Mutating a minibinder against a tRNA/rRNA methyltransferase

The target is a tRNA/rRNA methyltransferase, or possibly one domain of it: MQTDNLEQGFFGIGIQNGKTPENLGVLWRSAQNMGASFIYTIGNRYSKQACDTHKAVGAMPYFHYETFEDFYAHLPKGAMLVGVELNESAEHLEDFKHPRRCVYLLGAEDHGLSNQAIDKAHYLVKFKSTLSLNVSVAGSIVMYDRGMKTEFST

The starting design is a 93-residue minibinder: DENRAVFVFEFPEVTFKVYAERLNDDDDEEDIDYVIDFELIKGDPDISFEKQALIARAIQKILRAALTNVKDPGEVAANQDRYQRLAEEVVAQ

Backbone model:
Amino acid sequence: MQTDNLEQGFFGIGIQNGKTPENLGVLWRSAQNMGASFIYTIGNRYSKQACDTHKAVGAMPYFHYETFEDFYAHLPKGAMLVGVELNESAEHLEDFKHPRRCVYLLGAEDHGLSNQAIDKAHYLVKFKSTLSLNVSVAGSIVMYDRGMKTEFST
Amino acid sequence: DENRAVFVFEFPEVTFKVYAERLNDDDDEEDIDYVIDFELIKGDPDISFEKQALIARAIQKILRAALTNVKDPGEVAANQDRYQRLAEEVVAQ
């Protein structure tokens, strides 16, 4: 758990257009354990079906945004947007220096991030062989990688 | 909806609309639990990441405590001014 010694760094994580409620619930539990400041959704709101995994999640707030434009307009000042995307220009995660204050955005499993999200992201990261990775697994890997690295890019 | 309540918390830097929805469909259940989700209505673009998260955490903790063993969340919403003041006190520290 990285809470007190991370006064220098903060992050949130969320899913754009997620279609599987269980993925949000699993990601939520991982985010709580990895020290995220908040979890969010764009497009599809949290459903009661994901509640079975949510019951164990404590004080971490959940935010919902109807559109990417609403989300982007409300990013906290100084937060960098990091998209997880299988894209030629994306950096490999193992070489990525995480921003001190950032928001991670995961795309739907079948289409990835929207073109808007890709265009607006300050950074894009990818995994080797990320095809077919469950979105909650991908998010957990990104957050674990952040926790193992000691240098921020900003 | 008698299983759901809506709150509005106002701070100079941010206004949250907060939904609390009861998860238990059966009134006979003893463990009452709620899902709380936030909608940002208004945010100062200069608010720090940390300040926004601090305010939301304070609100969530206060509402989860207020909703403990409550079957009708409307009873809690009727006291919203009290919870607004509590959140302001927590954030001021």

Every structure and every verdict on binding here comes from computation, with no experimental measurement behind it.

Q: The starting design is the first parent, meaning the best design so far. Binder F38, on strand 3, lies against target P61, Y62 and F63 and makes backbone hydrogen bonds with Y62 and H64. Binder Q60, on helix 1, touches target A59 and hydrogen-bonds to the G58 backbone. What follows from F to V at position 38 with Q to A at position 60?

A: The mutant scores far below the parent and cannot be placed reliably on the target. Both side chains shrink, which may remove needed contacts, but their effects cannot be separated.

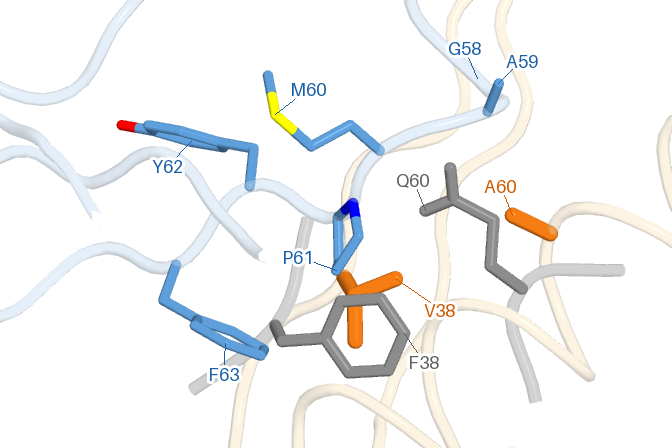
F to V at position 38 and Q to A at position 60, with old side chains gray, new ones orange and target G58 through F63 blue. Dashes in these pictures mark polar contacts in a single prediction; the discussion ignores those that don't recur across predictions.

Q: What if the only mutation is F to M at position 38, replacing the ring that meets target P61, Y62 and F63?

A: The predicted effect is negative, and the parent stays. Methionine keeps the backbone hydrogen bonds and reaches target P61 and F63, but loses the packing against Y62. A flexible chain probably covers this surface less well than a flat ring.

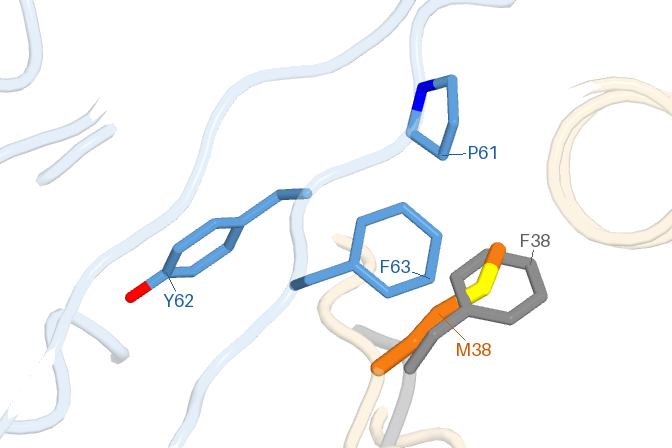
F to M at position 38, beside target P61, Y62 and F63.

Q: Binder D31, in a loop, has no lasting target contact, while V35, on strand 3, touches target Y46. How does D to E at position 31 with V to F at position 35 fare?

A: This mutant scores above the parent and replaces it. Binder E31 still has no steady partner, but F35 meets target W28, C51 and Y62. A larger ring among aromatic neighbours is a plausible reason, although neither mutation is tested alone.

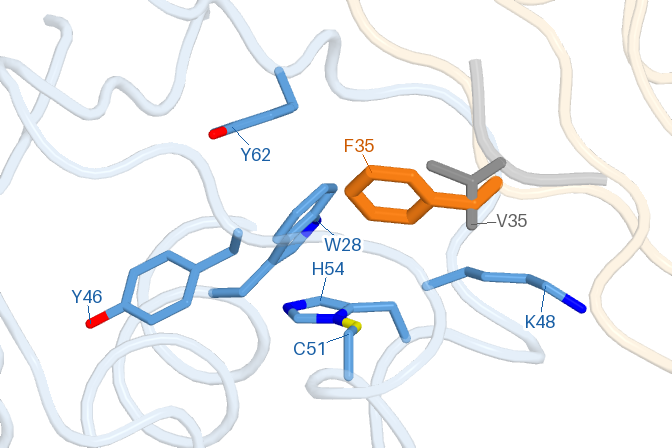
V to F at position 35, among target W28, Y46, C51 and Y62.

Q: On helix 1, binder E50 rests against target F10 and forms a salt bridge with R101, and binder A56 sits against target P61 and F63. What comes of E to G at position 50 with A to E at position 56?

A: The predicted effect is strongly negative, and no trustworthy bound arrangement emerges. Glycine cannot make the salt bridge and tends to loosen helices, while glutamate brings bulk and charge to a nonpolar spot. Either could be responsible.

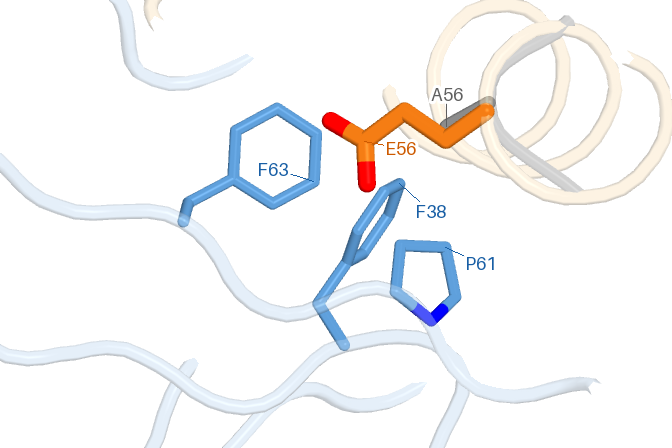
A to E at position 56, laid onto the parent's pose near target F38, P61 and F63.

Q: Binder D37, on strand 3, pairs with the charge of target R45 and touches Y62. Binder F49, on helix 1, nestles among target F10, F11, S37, F38, P76 and A79. What about D to Y at position 37 with F to H at position 49?

A: The mutant scores far below the parent. Binder Y37 hydrogen-bonds to target R45 and lies against it and Y62, while binder H49 retains only target F10, F38 and P76. Binder I47 also loses its backbone bond to target K77, though binder R64 gains one to the target G58 backbone. A smaller, polar ring may suit the hydrophobic pocket poorly, but this pair alone cannot show that.

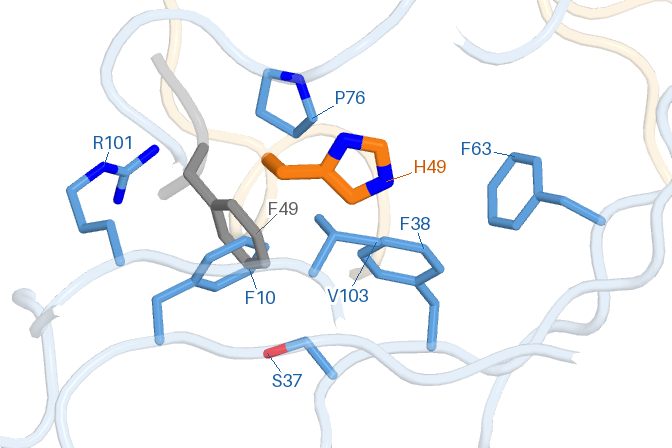
F to H at position 49, with target F10, F38 and P76.

Q: Binder E21, on strand 2, leans on target K48. Does E to W at position 21 change anything?

A: It scores about level with the parent and is not kept. Tryptophan touches the same lysine, so its bulk apparently finds no new partner. Among other shifts, binder E39 gains a salt bridge to target R45 but approaches the like-charged target E66.

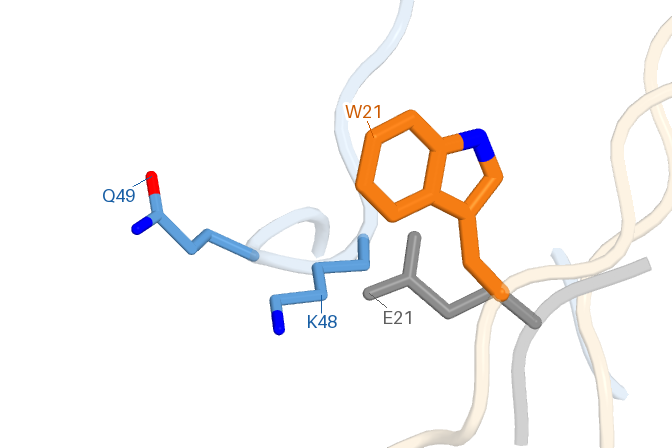
E to W at position 21, near target K48 and Q49.

Q: Binder E50 contacts target F10 and R101, and binder R57, on the same helix, touches target P61. How does E to P at position 50 with R to Q at position 57 compare?

A: It scores far below the parent, with no dependable model of the complex. Proline removes the charge and may distort the helix, but losing the arginine could matter too.

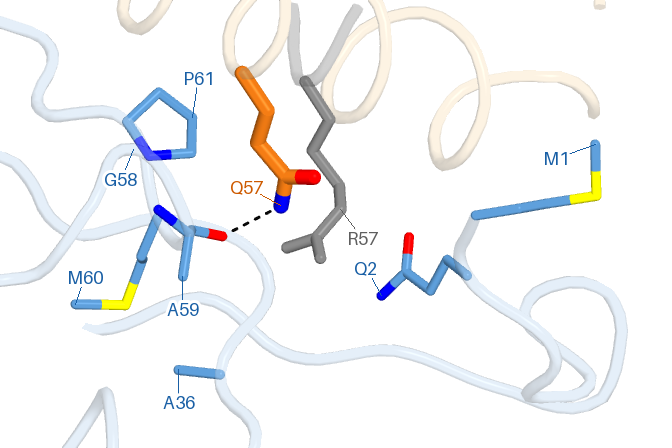
R to Q at position 57, near target A36, G58 and P61.

Q: What does E to Q at position 50 do on its own, where the glutamate lies against target F10 and pairs with R101?

A: The predicted effect is negative. Glutamine stays against target F10 but gives up both the packing and the salt bridge with R101. Since the two side chains are nearly the same size, the missing charge is the likely cause.

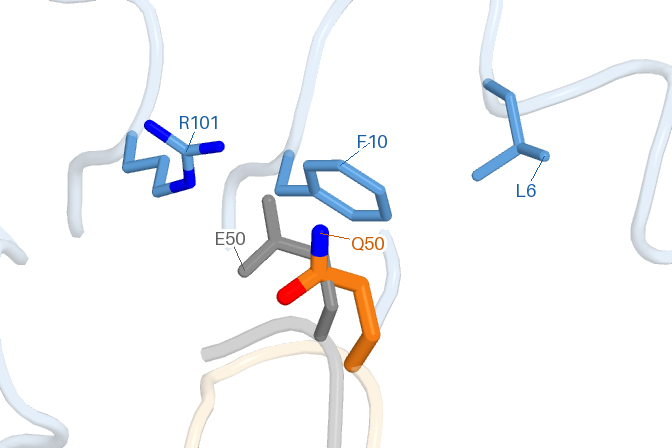
E to Q at position 50, with target L6, F10 and R101.

Q: Binder F38 spans target P61, Y62 and F63. How does F to L at position 38 fare?

A: The mutant scores far below the parent, and its position on the target is uncertain. Hydrophobicity alone seems insufficient here. Like methionine, leucine lacks the broad aromatic face, and its branched shape may fit awkwardly.

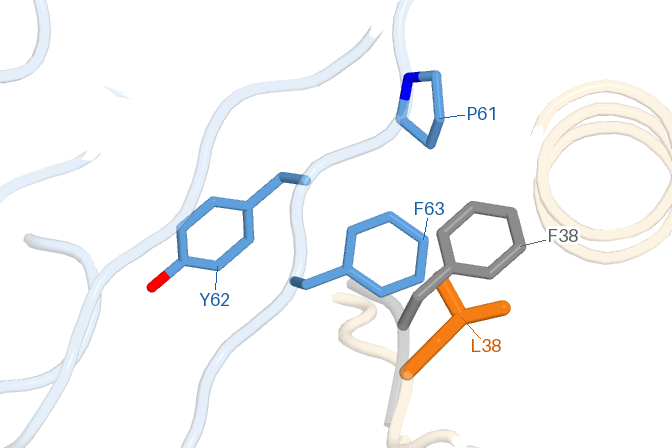
F to L at position 38, beside target P61, Y62 and F63.

Q: What happens with E to L at position 50, replacing the binder's acidic partner for target R101, next to target F10?

A: The predicted effect is strongly negative. Leucine touches only target F10, and the backbone bond between binder I47 and target K77 disappears. A nonpolar side chain apparently cannot make up for the charge pair.

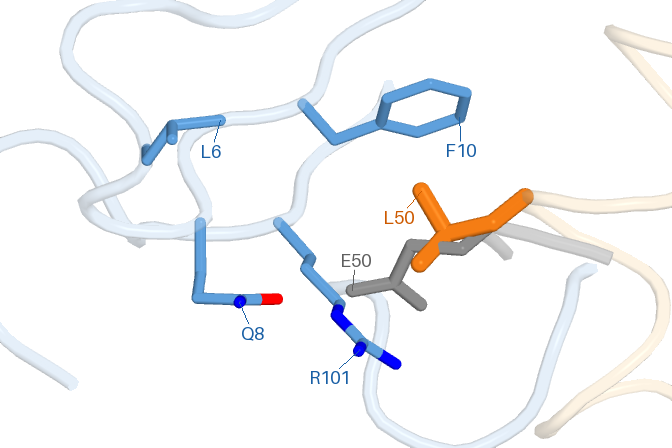
E to L at position 50, with target L6, Q8, F10 and R101.

Q: Binder D37 forms a salt bridge with target R45 and touches Y62. What does D to Y at position 37 do alone?

A: The predicted effect is roughly neutral, and the parent stays. Tyrosine keeps the contact with target Y62 and trades the salt bridge for a hydrogen bond and packing with R45. This points to histidine at binder position 49 as the main liability in the earlier double mutant.

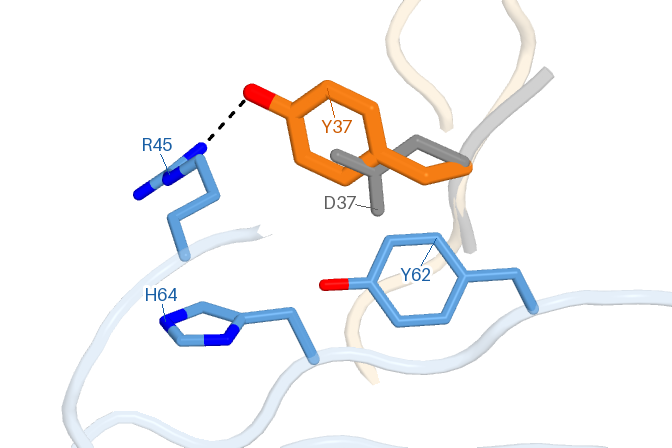
D to Y at position 37, near target R45, Y62 and H64.

Q: At that same site beside target R45 and Y62, what about D to S at position 37?

A: The mutant scores above the parent and is carried forward. Serine hydrogen-bonds to target R45 and touches Y62. Binder E39 now pairs with target R45, close to E66, and binder F49 reaches target V103. Those shifts also accompany the neutral tryptophan at position 21, so the contacts do not fully explain the gain.

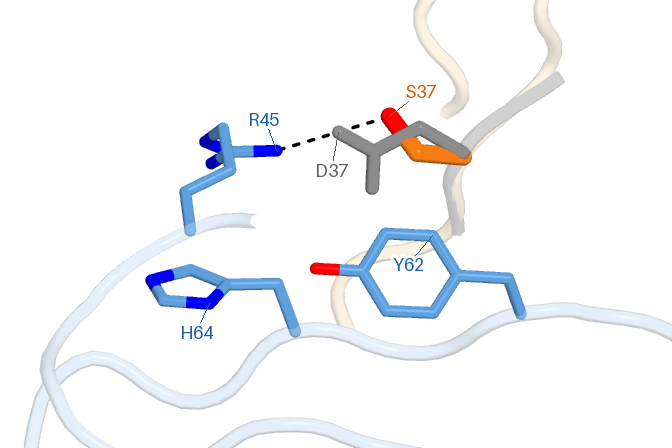
D to S at position 37, near target R45, Y62 and H64.

Q: In this parent, binder F35 contacts target W28, Y46, K48 and Y62. What follows from F to H at position 35?

A: It scores below the parent. Histidine keeps target W28 and Y62 but loses Y46 and K48, and binder E21 also leaves that lysine. The site seems to prefer a larger, less polar ring.

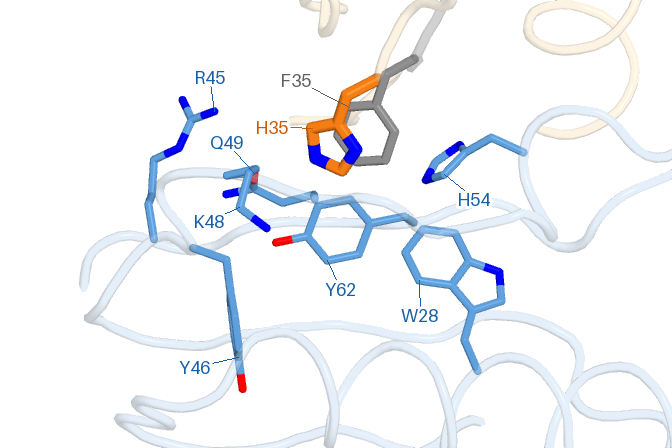
F to H at position 35, among target W28, Y46, K48 and Y62.

Q: Binder N24 sits in a loop with no persistent target contact. How does N to D at position 24 compare?

A: It scores about the same as the parent, which is retained. Aspartate finds no regular partner either, so the added charge probably matters little to the interface.

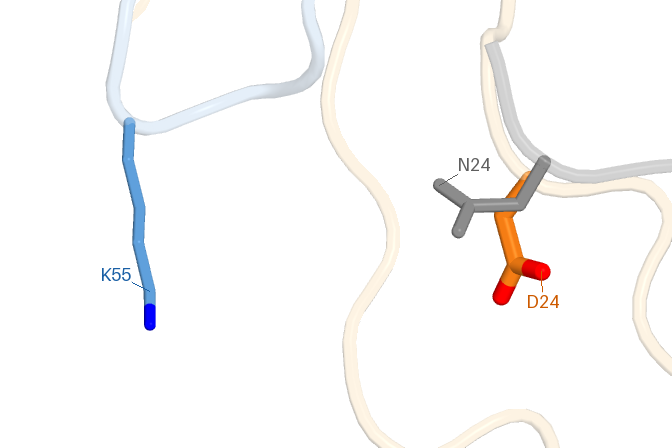
N to D at position 24, with target K55.

Q: Binder E50 still meets target F10 and R101. What does E to L at position 50 do now that the parent has serine at position 37?

A: The predicted effect is again negative, though less severe. Leucine keeps target F10 and loses R101, while binder Y19 picks up a contact with target R45. The salt bridge appears valuable in both backgrounds.

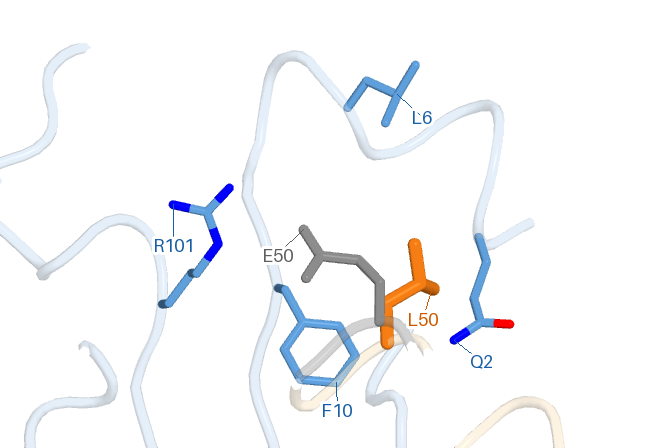
E to L at position 50, with target Q2, L6, F10 and R101.

Q: Binder I47, in a loop, shares a backbone hydrogen bond with target K77. What comes of I to F at position 47?

A: The mutant scores on a par with the parent and is set aside. The ring only grazes target P76, and binder P45 takes over the bond to target K77, which may cushion the change. Binder Q60 loses its hydrogen bonds to the target backbone, with no evident net cost.

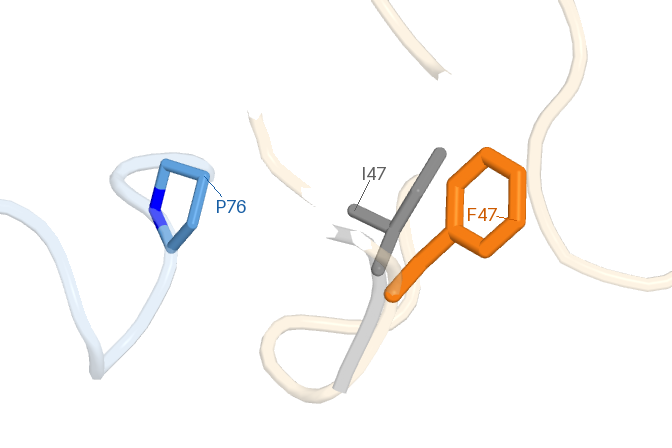
I to F at position 47, beside target P76.

Q: Binder Q52, on helix 1, only brushes target F63, H74 and P76. How does Q to F at position 52 fare?

A: The predicted effect is positive, and this mutant becomes the parent. The ring settles against target F38, F63 and P76, probably filling a hydrophobic space that glutamine leaves underused. Binder Q60 also gains contact with target A59 and P61.

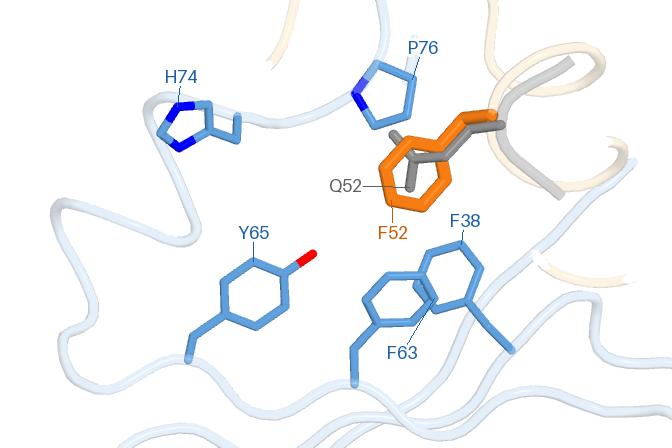
Q to F at position 52, among target F38, F63, H74 and P76.

Q: Binder D33, in a loop, has no stable target partner, and binder F52 lies against target F38, F63 and P76. What about D to E at position 33 with F to V at position 52?

A: The mutant scores below the parent. Valine reaches only target F63, and binder E33 just skims target K55. Losing the ring is the likelier cause, although the two mutations are not tested separately.

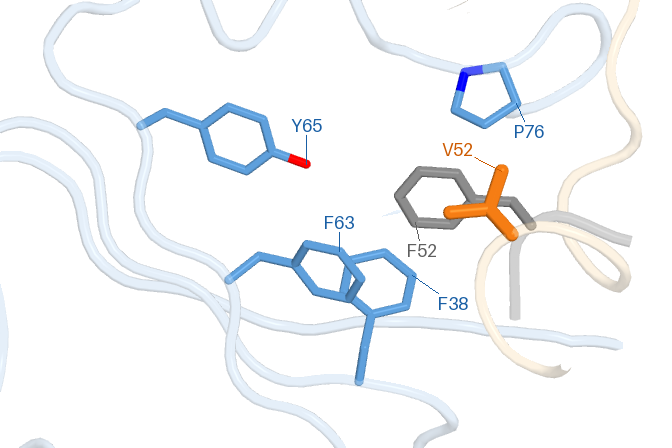
F to V at position 52, among target F38, F63, Y65 and P76.

The best design overall carries D to E at position 31, V to F at position 35, D to S at position 37 and Q to F at position 52. It scores far above the starting design, and its interface is predicted with confidence.

Its sequence is: DENRAVFVFEFPEVTFKVYAERLNDDDDEEEIDYFISFELIKGDPDISFEKFALIARAIQKILRAALTNVKDPGEVAANQDRYQRLAEEVVAQ

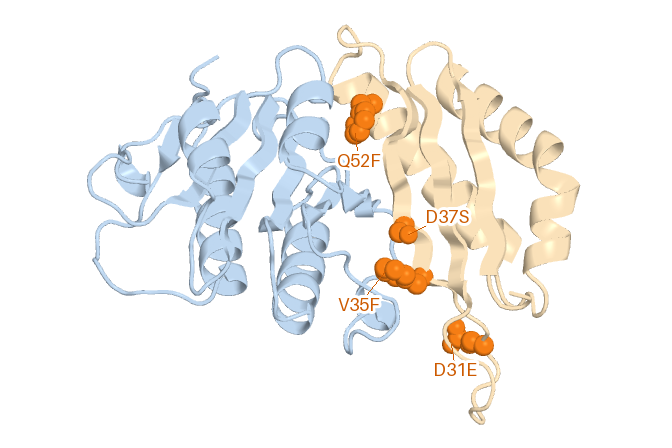
The final complex, with the target pale blue, the binder pale orange and side chains that differ from the start as orange spheres.

The predictions favor a binder that pairs a strand with the target backbone at Y62 and H64 and covers the surrounding hydrophobic surface with aromatic rings. On that strand, they favor phenylalanine at position 38, against target P61, Y62 and F63, and at position 35, against target W28, Y46 and Y62. Between them, at position 37, serine does better than aspartate or tyrosine.

On the binder's helix, they favor phenylalanine at position 49, in the pocket around target F10, F38 and P76, and at position 52, against target F38, F63 and P76. Glutamate at position 50 supplies the charge that complements target R101.

The changes to avoid are aliphatic side chains at binder position 38, histidine at 35 and probably at 49, and loss of the negative charge at 50. Helix-breaking residues at 50 and a bulky, charged residue at 56 are also suspect, though that evidence comes only from double mutants. The mutations tried at the peripheral positions 21, 24 and 47 leave predicted binding about where it is.